Shaping a minibinder against ZapC

ZapC is a bacterial cell division protein, and the version targeted here comes from Vibrionaceae. The site combines a beta strand, the loop leading into it, the start of a helix and the amino terminus of the chain.

Target sequence: MLKPSNVWKWYFDDEAQTLMLDLGQEMVFRVAIDKKHLIPDAFIDTPFSVDDASLFQTYSDAVSALPLTSPRKAELVLNAVAAKRFHKPLLPKSWFFQAQAGNISPDIGAIVELKTEYGSEAFLVIENAGTASLCMHASETPLMLNDTKNMRFCEAIKVMNDRLSTYQQQYDDGSGHYALVG

Starting minibinder, 74 residues long: MKVDDSNAMEIGFKLTLEDGTEYLPAPAYIVPEPKDEDGDTDYDVYFDDLPPELNTPENRKRALEKARKLMNSQ

Folding the sequences together gives this model.
């Protein structure tokens, strides 16, 4: 299983115009967050901190049961830590998503479901700001938001919590949710 | 070669020419190997469109060893 090392560090690569995580051992990970969505701290060299490592463990535990390969889980977790650390604040864009039953306020690292008229997919909760949560798309299946817009793996969006349902709150009334077993 | 990146994580590797010149980052894909008879798996690494002078057995071996060490961190 991928684990943080004390040599990991964030840096911005001017040639690639991309936030990177230097993994040591002559390896780098390219963060999927677009430059325009990065806070100023993303543009200076920064250690992968103890807090980053704690987030890494939290998100890793959360995604362990998702139907993803280990490399894709690692990609999701690294992008999630980067988003928690460096993503610019967002306004909620809840109008794409259907209101859901349940009054949830998910913990960081929860796996939730978001639903549009085109389908539903799993999302990783990066952070909960009280009434709204920053969520990262945790499925390889694109989720259409409307006729022209979709969300792809590791893309983030902020939504009001009344649009979320927990992945594990599926009912035993015979309709079952198909994503319970990998 | 066609890369199926739906199961992969992209990682940049530093590769070295014979004269010691370094090329970084060379994009590669880390993918799981098929499970063996015991249900165990390890990892493989692909480079896509890598110039031939960088796509050497030595560079591939080093990248594979590093990717496996990364993914199997102890």
């Amino acid at each position: 299983m991928l684990k943080p090392s004390n040599v990991w560090k964030w840096y911005f690569d001017d040639e690639a115009q991309t936030l990177m995580l230097d993994l040591g051992q002559e390896m780098v990970f390219r963060v999927a967050i677009d430059k325009k969505h990065l806070i100023p701290d993303a543009f200076i060299d920064t250690p992968f901190s103890v807090d980053d490592a704690s987030l890494f463990q939290t998100y890793s535990d959360a995604v362990s049961a998702l139907p993803l390969t280990s490399p894709r889980k690692a990609e999701l977790v690294l992008n999630a830590v980067a988003a928690k650390r460096f993503h610019k604040p967002l306004l909620p864009k809840s109008w794409f998503f259907q209101a859901q039953a349940g009054n949830i306020s998910p913990d960081i690292g929860a796996i939730v479901e978001l639903k549009t008229e085109y389908g539903s997919e799993a999302f990783l909760v990066i952070e909960n700001a009280g009434t709204a949560s920053l969520c990262m798309h945790a499925s390889e299946t694109p989720l259409m938001l409307n006729d022209t817009k979709n969300m792809r793996f590791c893309e983030a969006i902020k939504v009001m919590n009344d649009r979320l349902s927990t992945y594990q709150q599926q009912y035993d009334d015979g309709s079952g949710h198909y994503a319970l077993v990998g | 070669m066609k890369v199926d990146d739906s199961n992969a994580m992209e990682i940049g590797f530093k590769l070295t020419l014979e004269d010691g010149t370094e090329y970084l980052p060379a994009p590669a894909y880390i993918v799981p190997e098929p499970k063996d008879e015991d249900g165990d798996t390890d990892y493989d690494v692909y480079f896509d469109d890598l110039p031939p002078e960088l796509n050497t057995p030595e560079n591939r071996k080093r990248a594979l060893e590093k990717a496996r060490k990364l993914m199997n961190s102890q």

All structures here are computer models, and the effects on binding are predicted from them rather than measured. Each variant makes one or more swaps in the baseline, meaning the best binder so far.

At the start, the binder's first strand and the following loop pair backbone to backbone with target V28 and E26. Binder M9 lies against target F29, P71, A74 and E75, while the binder's helix places L70 against target L2, L23 and M27.

What does N7->I/R62->A do, changing a binder loop and the helix?

Prediction: The variant is computed to bind worse and is set aside. In the baseline, N7 rests on target T69 and hydrogen-bonds to it through the backbone, while R62 forms a salt bridge with target E26. Alanine cannot keep that bridge, but the variant has no reliable pose, and neither swap can be singled out.

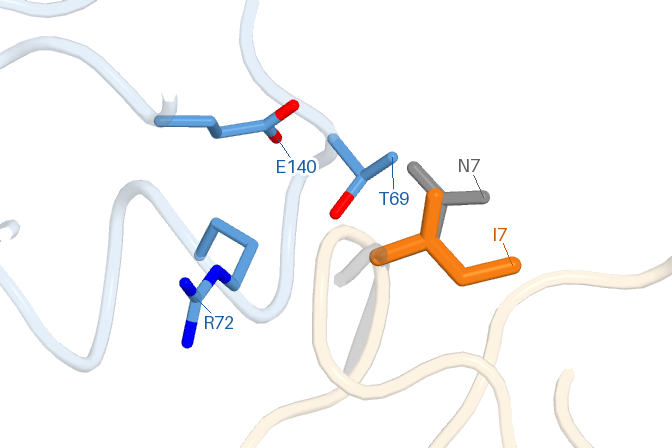
N7->I near target T69, R72 and E140, with the old side chain in gray, the new one in orange and target residues in blue. The close-ups each come from a single predicted structure, whose polar contacts are dashed; some don't hold up in repeat predictions, and the text doesn't count them.

How about G12->L, in the first strand?

Prediction: This swap is computed to be favorable and gives a new baseline. Glycine offers only backbone hydrogen bonding to target V28. Leucine keeps that and adds packing against target M20, V28 and R30. Covering this largely nonpolar surface probably outweighs the contacts lost between binder P25 and target V28, and between binder M71 and target S70.

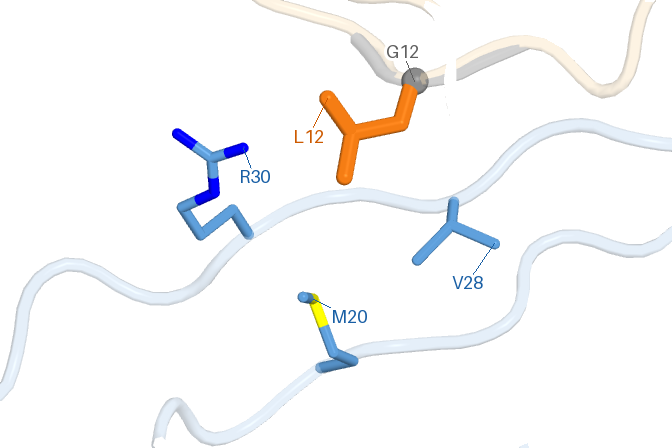
G12->L with target M20, V28 and R30.

What follows from N7->D/L12->A?

Prediction: Modelled binding is far worse, so the baseline stays. Alanine is likely too short to cover the patch under leucine, and aspartate brings a charge to the position beside target T69. With no dependable pose, either could be responsible.

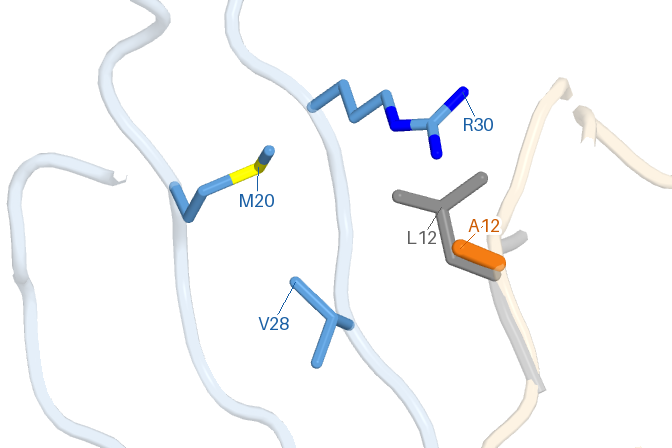
L12->A with target M20, V28 and R30.

Does I30->A, in the second strand, make a difference?

Prediction: It is computed to be strongly unfavorable and is dropped. Binder I30 only grazes target P71, so direct contacts do not explain why the variant cannot be reliably placed. The isoleucine may instead support the binder's own fold.

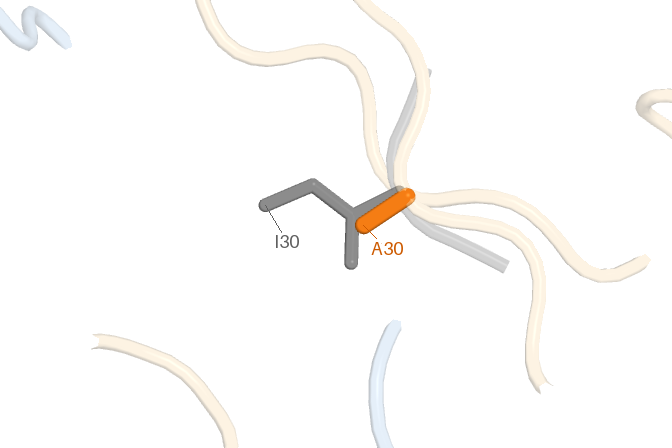
I30->A, with no target residue near enough to draw.

What about I11->L/P32->G, in the first and second strands?

Prediction: The pair is predicted to bind much worse and is not kept. Binder I11 lies against target M27 and F29, whereas leucine retains only F29. Binder P32 sits on target T69 and P71, which glycine hardly reaches. Binder L12 also loses target R30. Side-chain shape seems to matter here, though the effects of the swaps cannot be separated.

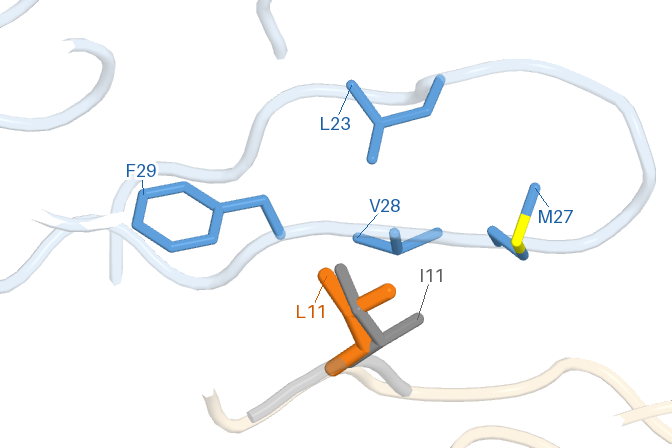
I11->L with target L23, M27, V28 and F29.

How does L12->G/F13->V fare, at neighboring strand positions?

Prediction: Computed binding falls sharply, and the baseline stands. Glycine still pairs with the backbone of target V28 but gives up leucine's packing. Valine loses the contact that F13 makes with target M27 and merely brushes target E26, while binder I11 slips off target F29. Backbone pairing apparently cannot make up for lost side-chain coverage.

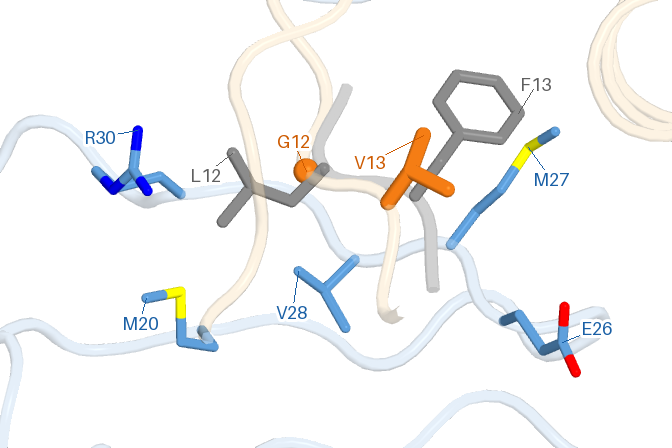
L12->G/F13->V with target M20, E26, M27, V28 and R30.

What happens with N7->I/S73->G, near opposite ends of the binder?

Prediction: The variant is predicted to bind better and becomes the baseline. I7 keeps asparagine's contacts with target T69. G73 preserves the backbone pairing with target M1 and, lacking serine's hydroxyl, bonds to target K3 through its own backbone. A backbone hydrogen bond to target R72 shifts from binder S6 to D5. These modest changes do not clearly explain the gain, but they show that N7->I fares differently in different company.

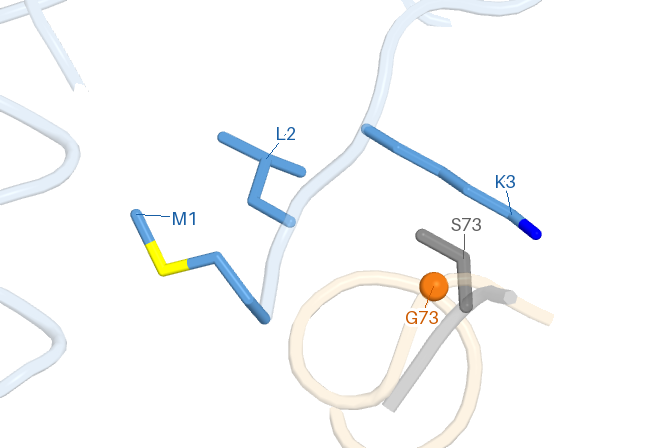
S73->G with target M1, L2 and K3.

And D5->K/R62->A, in the first loop and the helix?

Prediction: Together they are computed to be favorable, and both carry forward. D5's backbone bond to target R72 gives way to a glancing contact from lysine, and binder K66 stops packing against target Q25. Binder R62 has no persistent target contact in this baseline, so alanine no longer costs a salt bridge. The contacts leave the improvement itself unexplained.

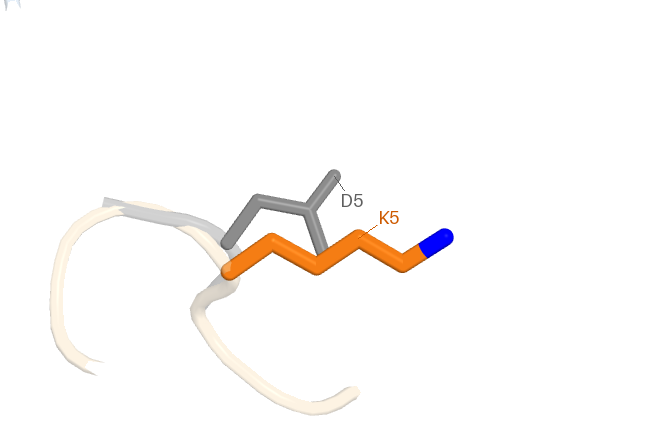
D5->K, with no target residue within drawing range.

What does K69->R do in the helix?

Prediction: Computed binding is essentially unchanged, so lysine stays. Arginine's guanidinium group can donate hydrogen bonds, and the new residue forms one with target Q25 where lysine has no lasting contact. Such a bond may do little more than replace one with water.

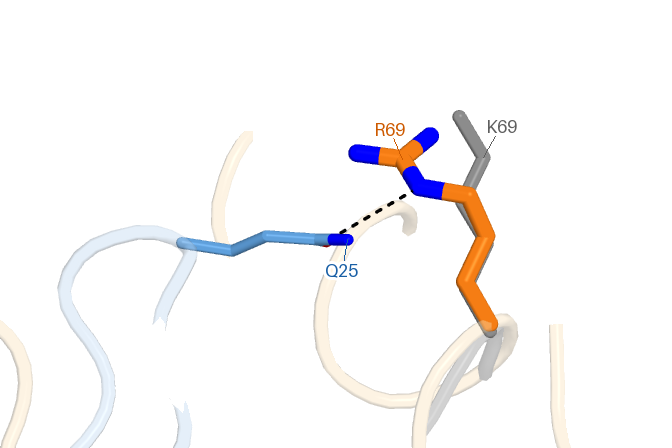
K69->R with target Q25.

How does L12->F/F13->N/Y43->F/L70->I turn out?

Prediction: The combination is computed to be highly unfavorable and is discarded. In the baseline, L12 covers target M20, V28 and R30, F13 meets target M27, Y43 in the third strand meets target P71, and L70 rests on target L2, L23 and M27. Reshaping these together and making position 13 polar plausibly spoils the fit, but there is no trustworthy pose to inspect.

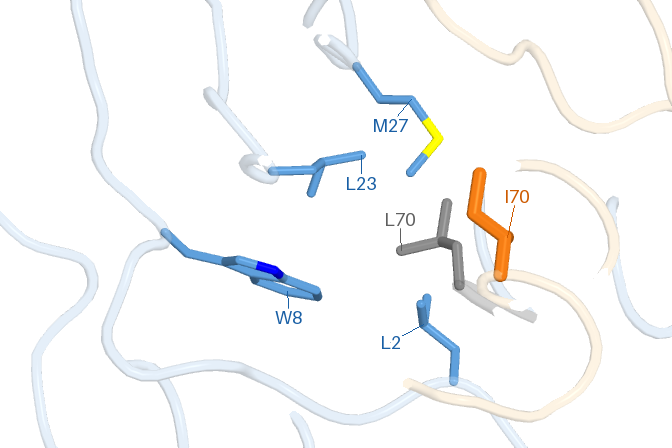
L70->I laid onto the earlier design's pose, with target L2, W8, L23 and M27.

What comes of E22->L/A26->V/Y46->Q/D48->E, spread over loops and strands?

Prediction: Better binding is predicted, and the whole set joins the baseline. None of the old residues holds a steady target contact, and of the new ones only L22 does, leaning on target E26. Leucine may suit that glutamate's carbon stem better than another negative charge does, though the other swaps could contribute through the binder's fold.

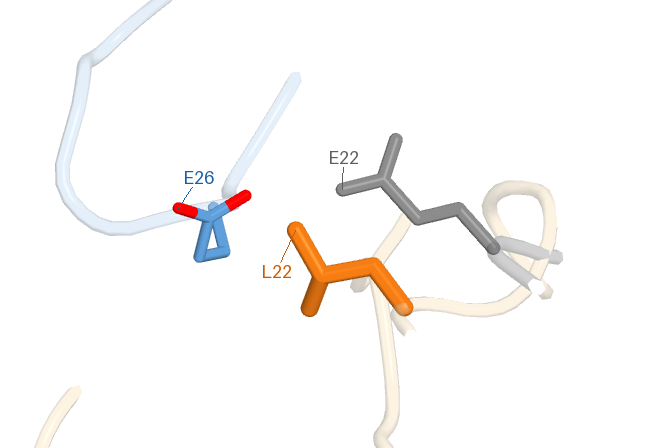
E22->L with target E26.

What about S6->Y/M9->I/L12->T/V31->Y?

Prediction: This variant is expected to bind far worse and is left behind. Flexible M9 fits among target F29, P71, A74 and E75, where branched isoleucine may not, and threonine is smaller and more polar than L12. Bulky tyrosines also replace S6, whose backbone bonds to target R72, and V31, which skims target P71. No convincing pose emerges to distinguish these possibilities.

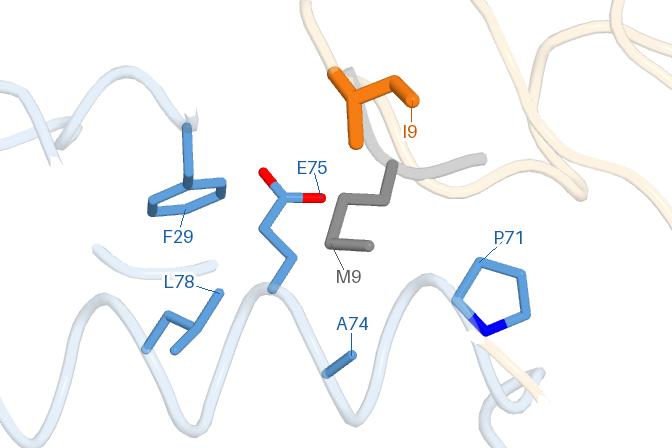
M9->I laid onto the earlier design's pose, with target F29, P71, A74, E75 and L78.

Where does E10->Y/L22->Y lead?

Prediction: Modelled binding drops steeply, and neither swap is kept. Binder E10, in the first strand, forms a salt bridge with target R30 that neutral tyrosine cannot reproduce. The other ring may fit poorly where L22 meets target E26. Both ideas are tentative because the variant's placement is uncertain.

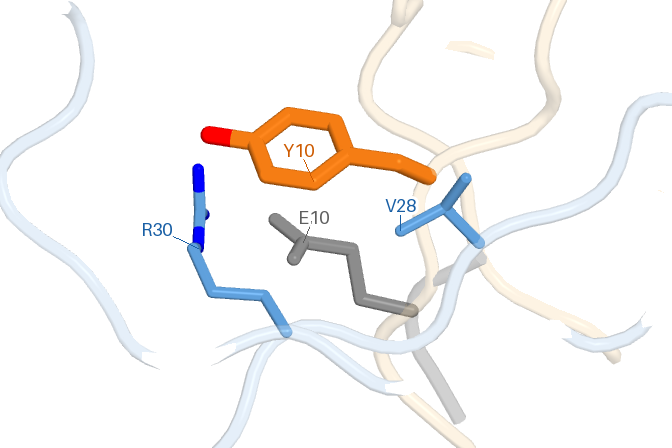
E10->Y laid onto the earlier design's pose, with target V28 and R30.

How does F13->W do on its own?

Prediction: It is computed to be unfavorable, so phenylalanine remains. Tryptophan lies against target E26 instead of M27, and binder K14 picks up target V28. The larger ring appears to trade a well-matched nonpolar partner for a less suitable charged one.

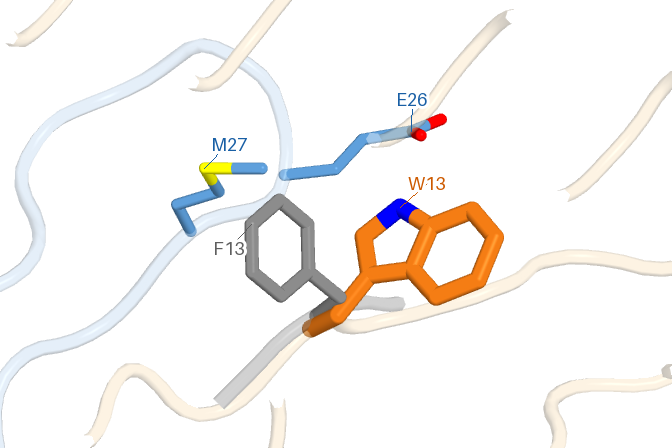
F13->W with target E26 and M27.

What is the effect of S6->A/I30->R/V31->L/L70->A?

Prediction: Much worse binding is predicted, and the baseline holds. Alanine is probably too small to replace L70 against target L2, L23 and M27. Arginine also puts a charge at binder position 30, already sensitive to losing isoleucine. The pose is unreliable, and the cause may be shared.

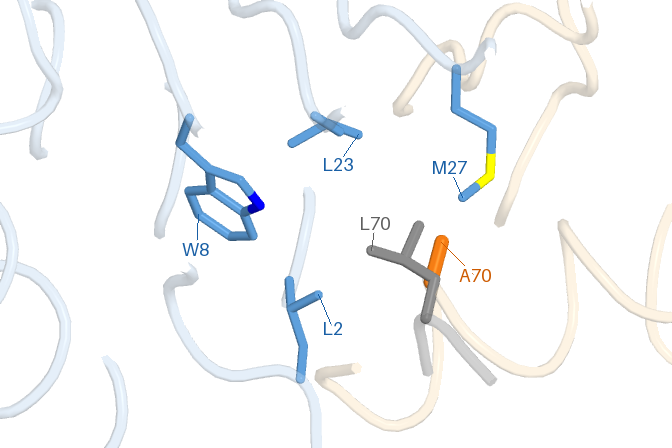
L70->A laid onto the earlier design's pose, with target L2, W8, L23 and M27.

What do the charge changes in E37->K/K61->A bring?

Prediction: The pair is computed to be about neutral and is not adopted. Neither the loop position nor the helix position engages the target steadily, before or after, which probably explains the indifference.

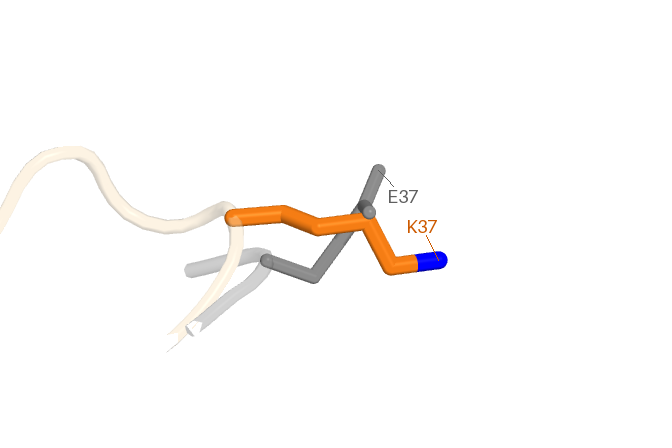
E37->K, with no target residue close enough to show.

How does Y43->M/G73->F fare, in the third strand and the tail?

Prediction: It is predicted to bind far worse and is rejected. Y43 rests against target S70 and P71, while methionine makes no stable contact. F73 loses glycine's backbone pairing with target M1 and only grazes target S70. Binder M71 also trades its backbone bond with target L2 for packing. Both the missing tyrosine ring and the disturbed tail could contribute.

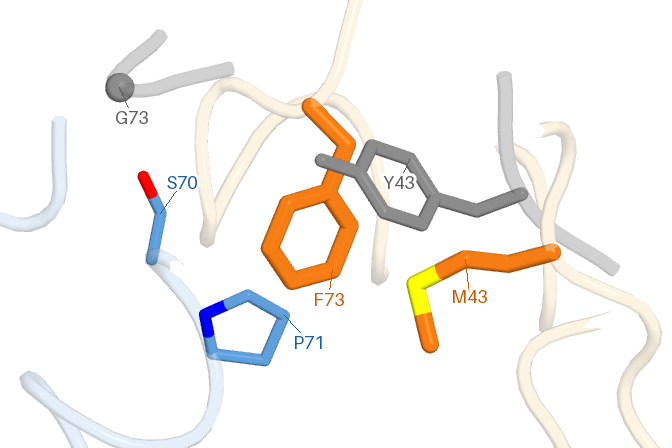
Y43->M/G73->F with target S70 and P71, the old binder laid onto the new pose.

The best design overall carries D5->K/N7->I/G12->L/E22->L/A26->V/Y46->Q/D48->E/R62->A/S73->G. It is predicted to bind far better than the start, with a confidently modelled interface.

Final sequence: MKVDKSIAMEILFKLTLEDGTLYLPVPAYIVPEPKDEDGDTDYDVQFEDLPPELNTPENRKAALEKARKLMNGQ

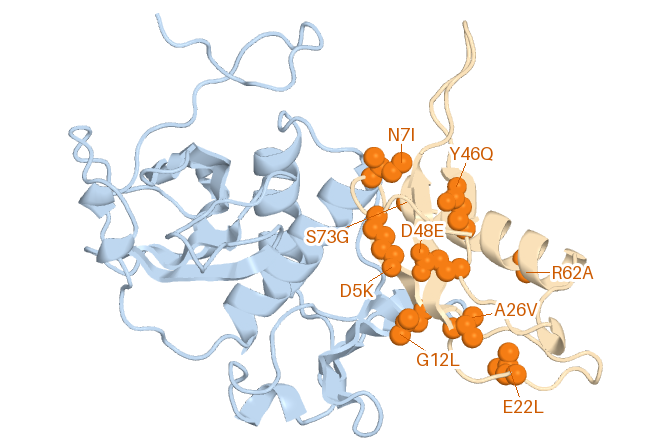
The final complex, with the target in pale blue, the binder in pale orange and side chains that differ from the start as orange spheres.

Against ZapC, the predictions favor a binder that pairs with the backbone of target E26 and V28 and covers the surrounding surface with nonpolar side chains. The clearest evidence is for leucine at binder position 12, over target M20 and V28, and for phenylalanine rather than tryptophan at 13, against target M27. Binder I30 also matters despite its slight contact.

Combined swaps give more tentative support to the rest: binder M9 and I11 against target F29, binder P32 and Y43 around target P71, and binder L70 on target L2, L23 and M27. The favored design also has acidic E10 facing target R30, aliphatic L22 beside target E26, and a small G73 in a tail that pairs with the target's amino terminus.

The predictions argue against shrinking these packing residues, assuming that a similar or larger hydrophobic side chain will fit as well, or counting on an extra peripheral hydrogen bond to strengthen binding.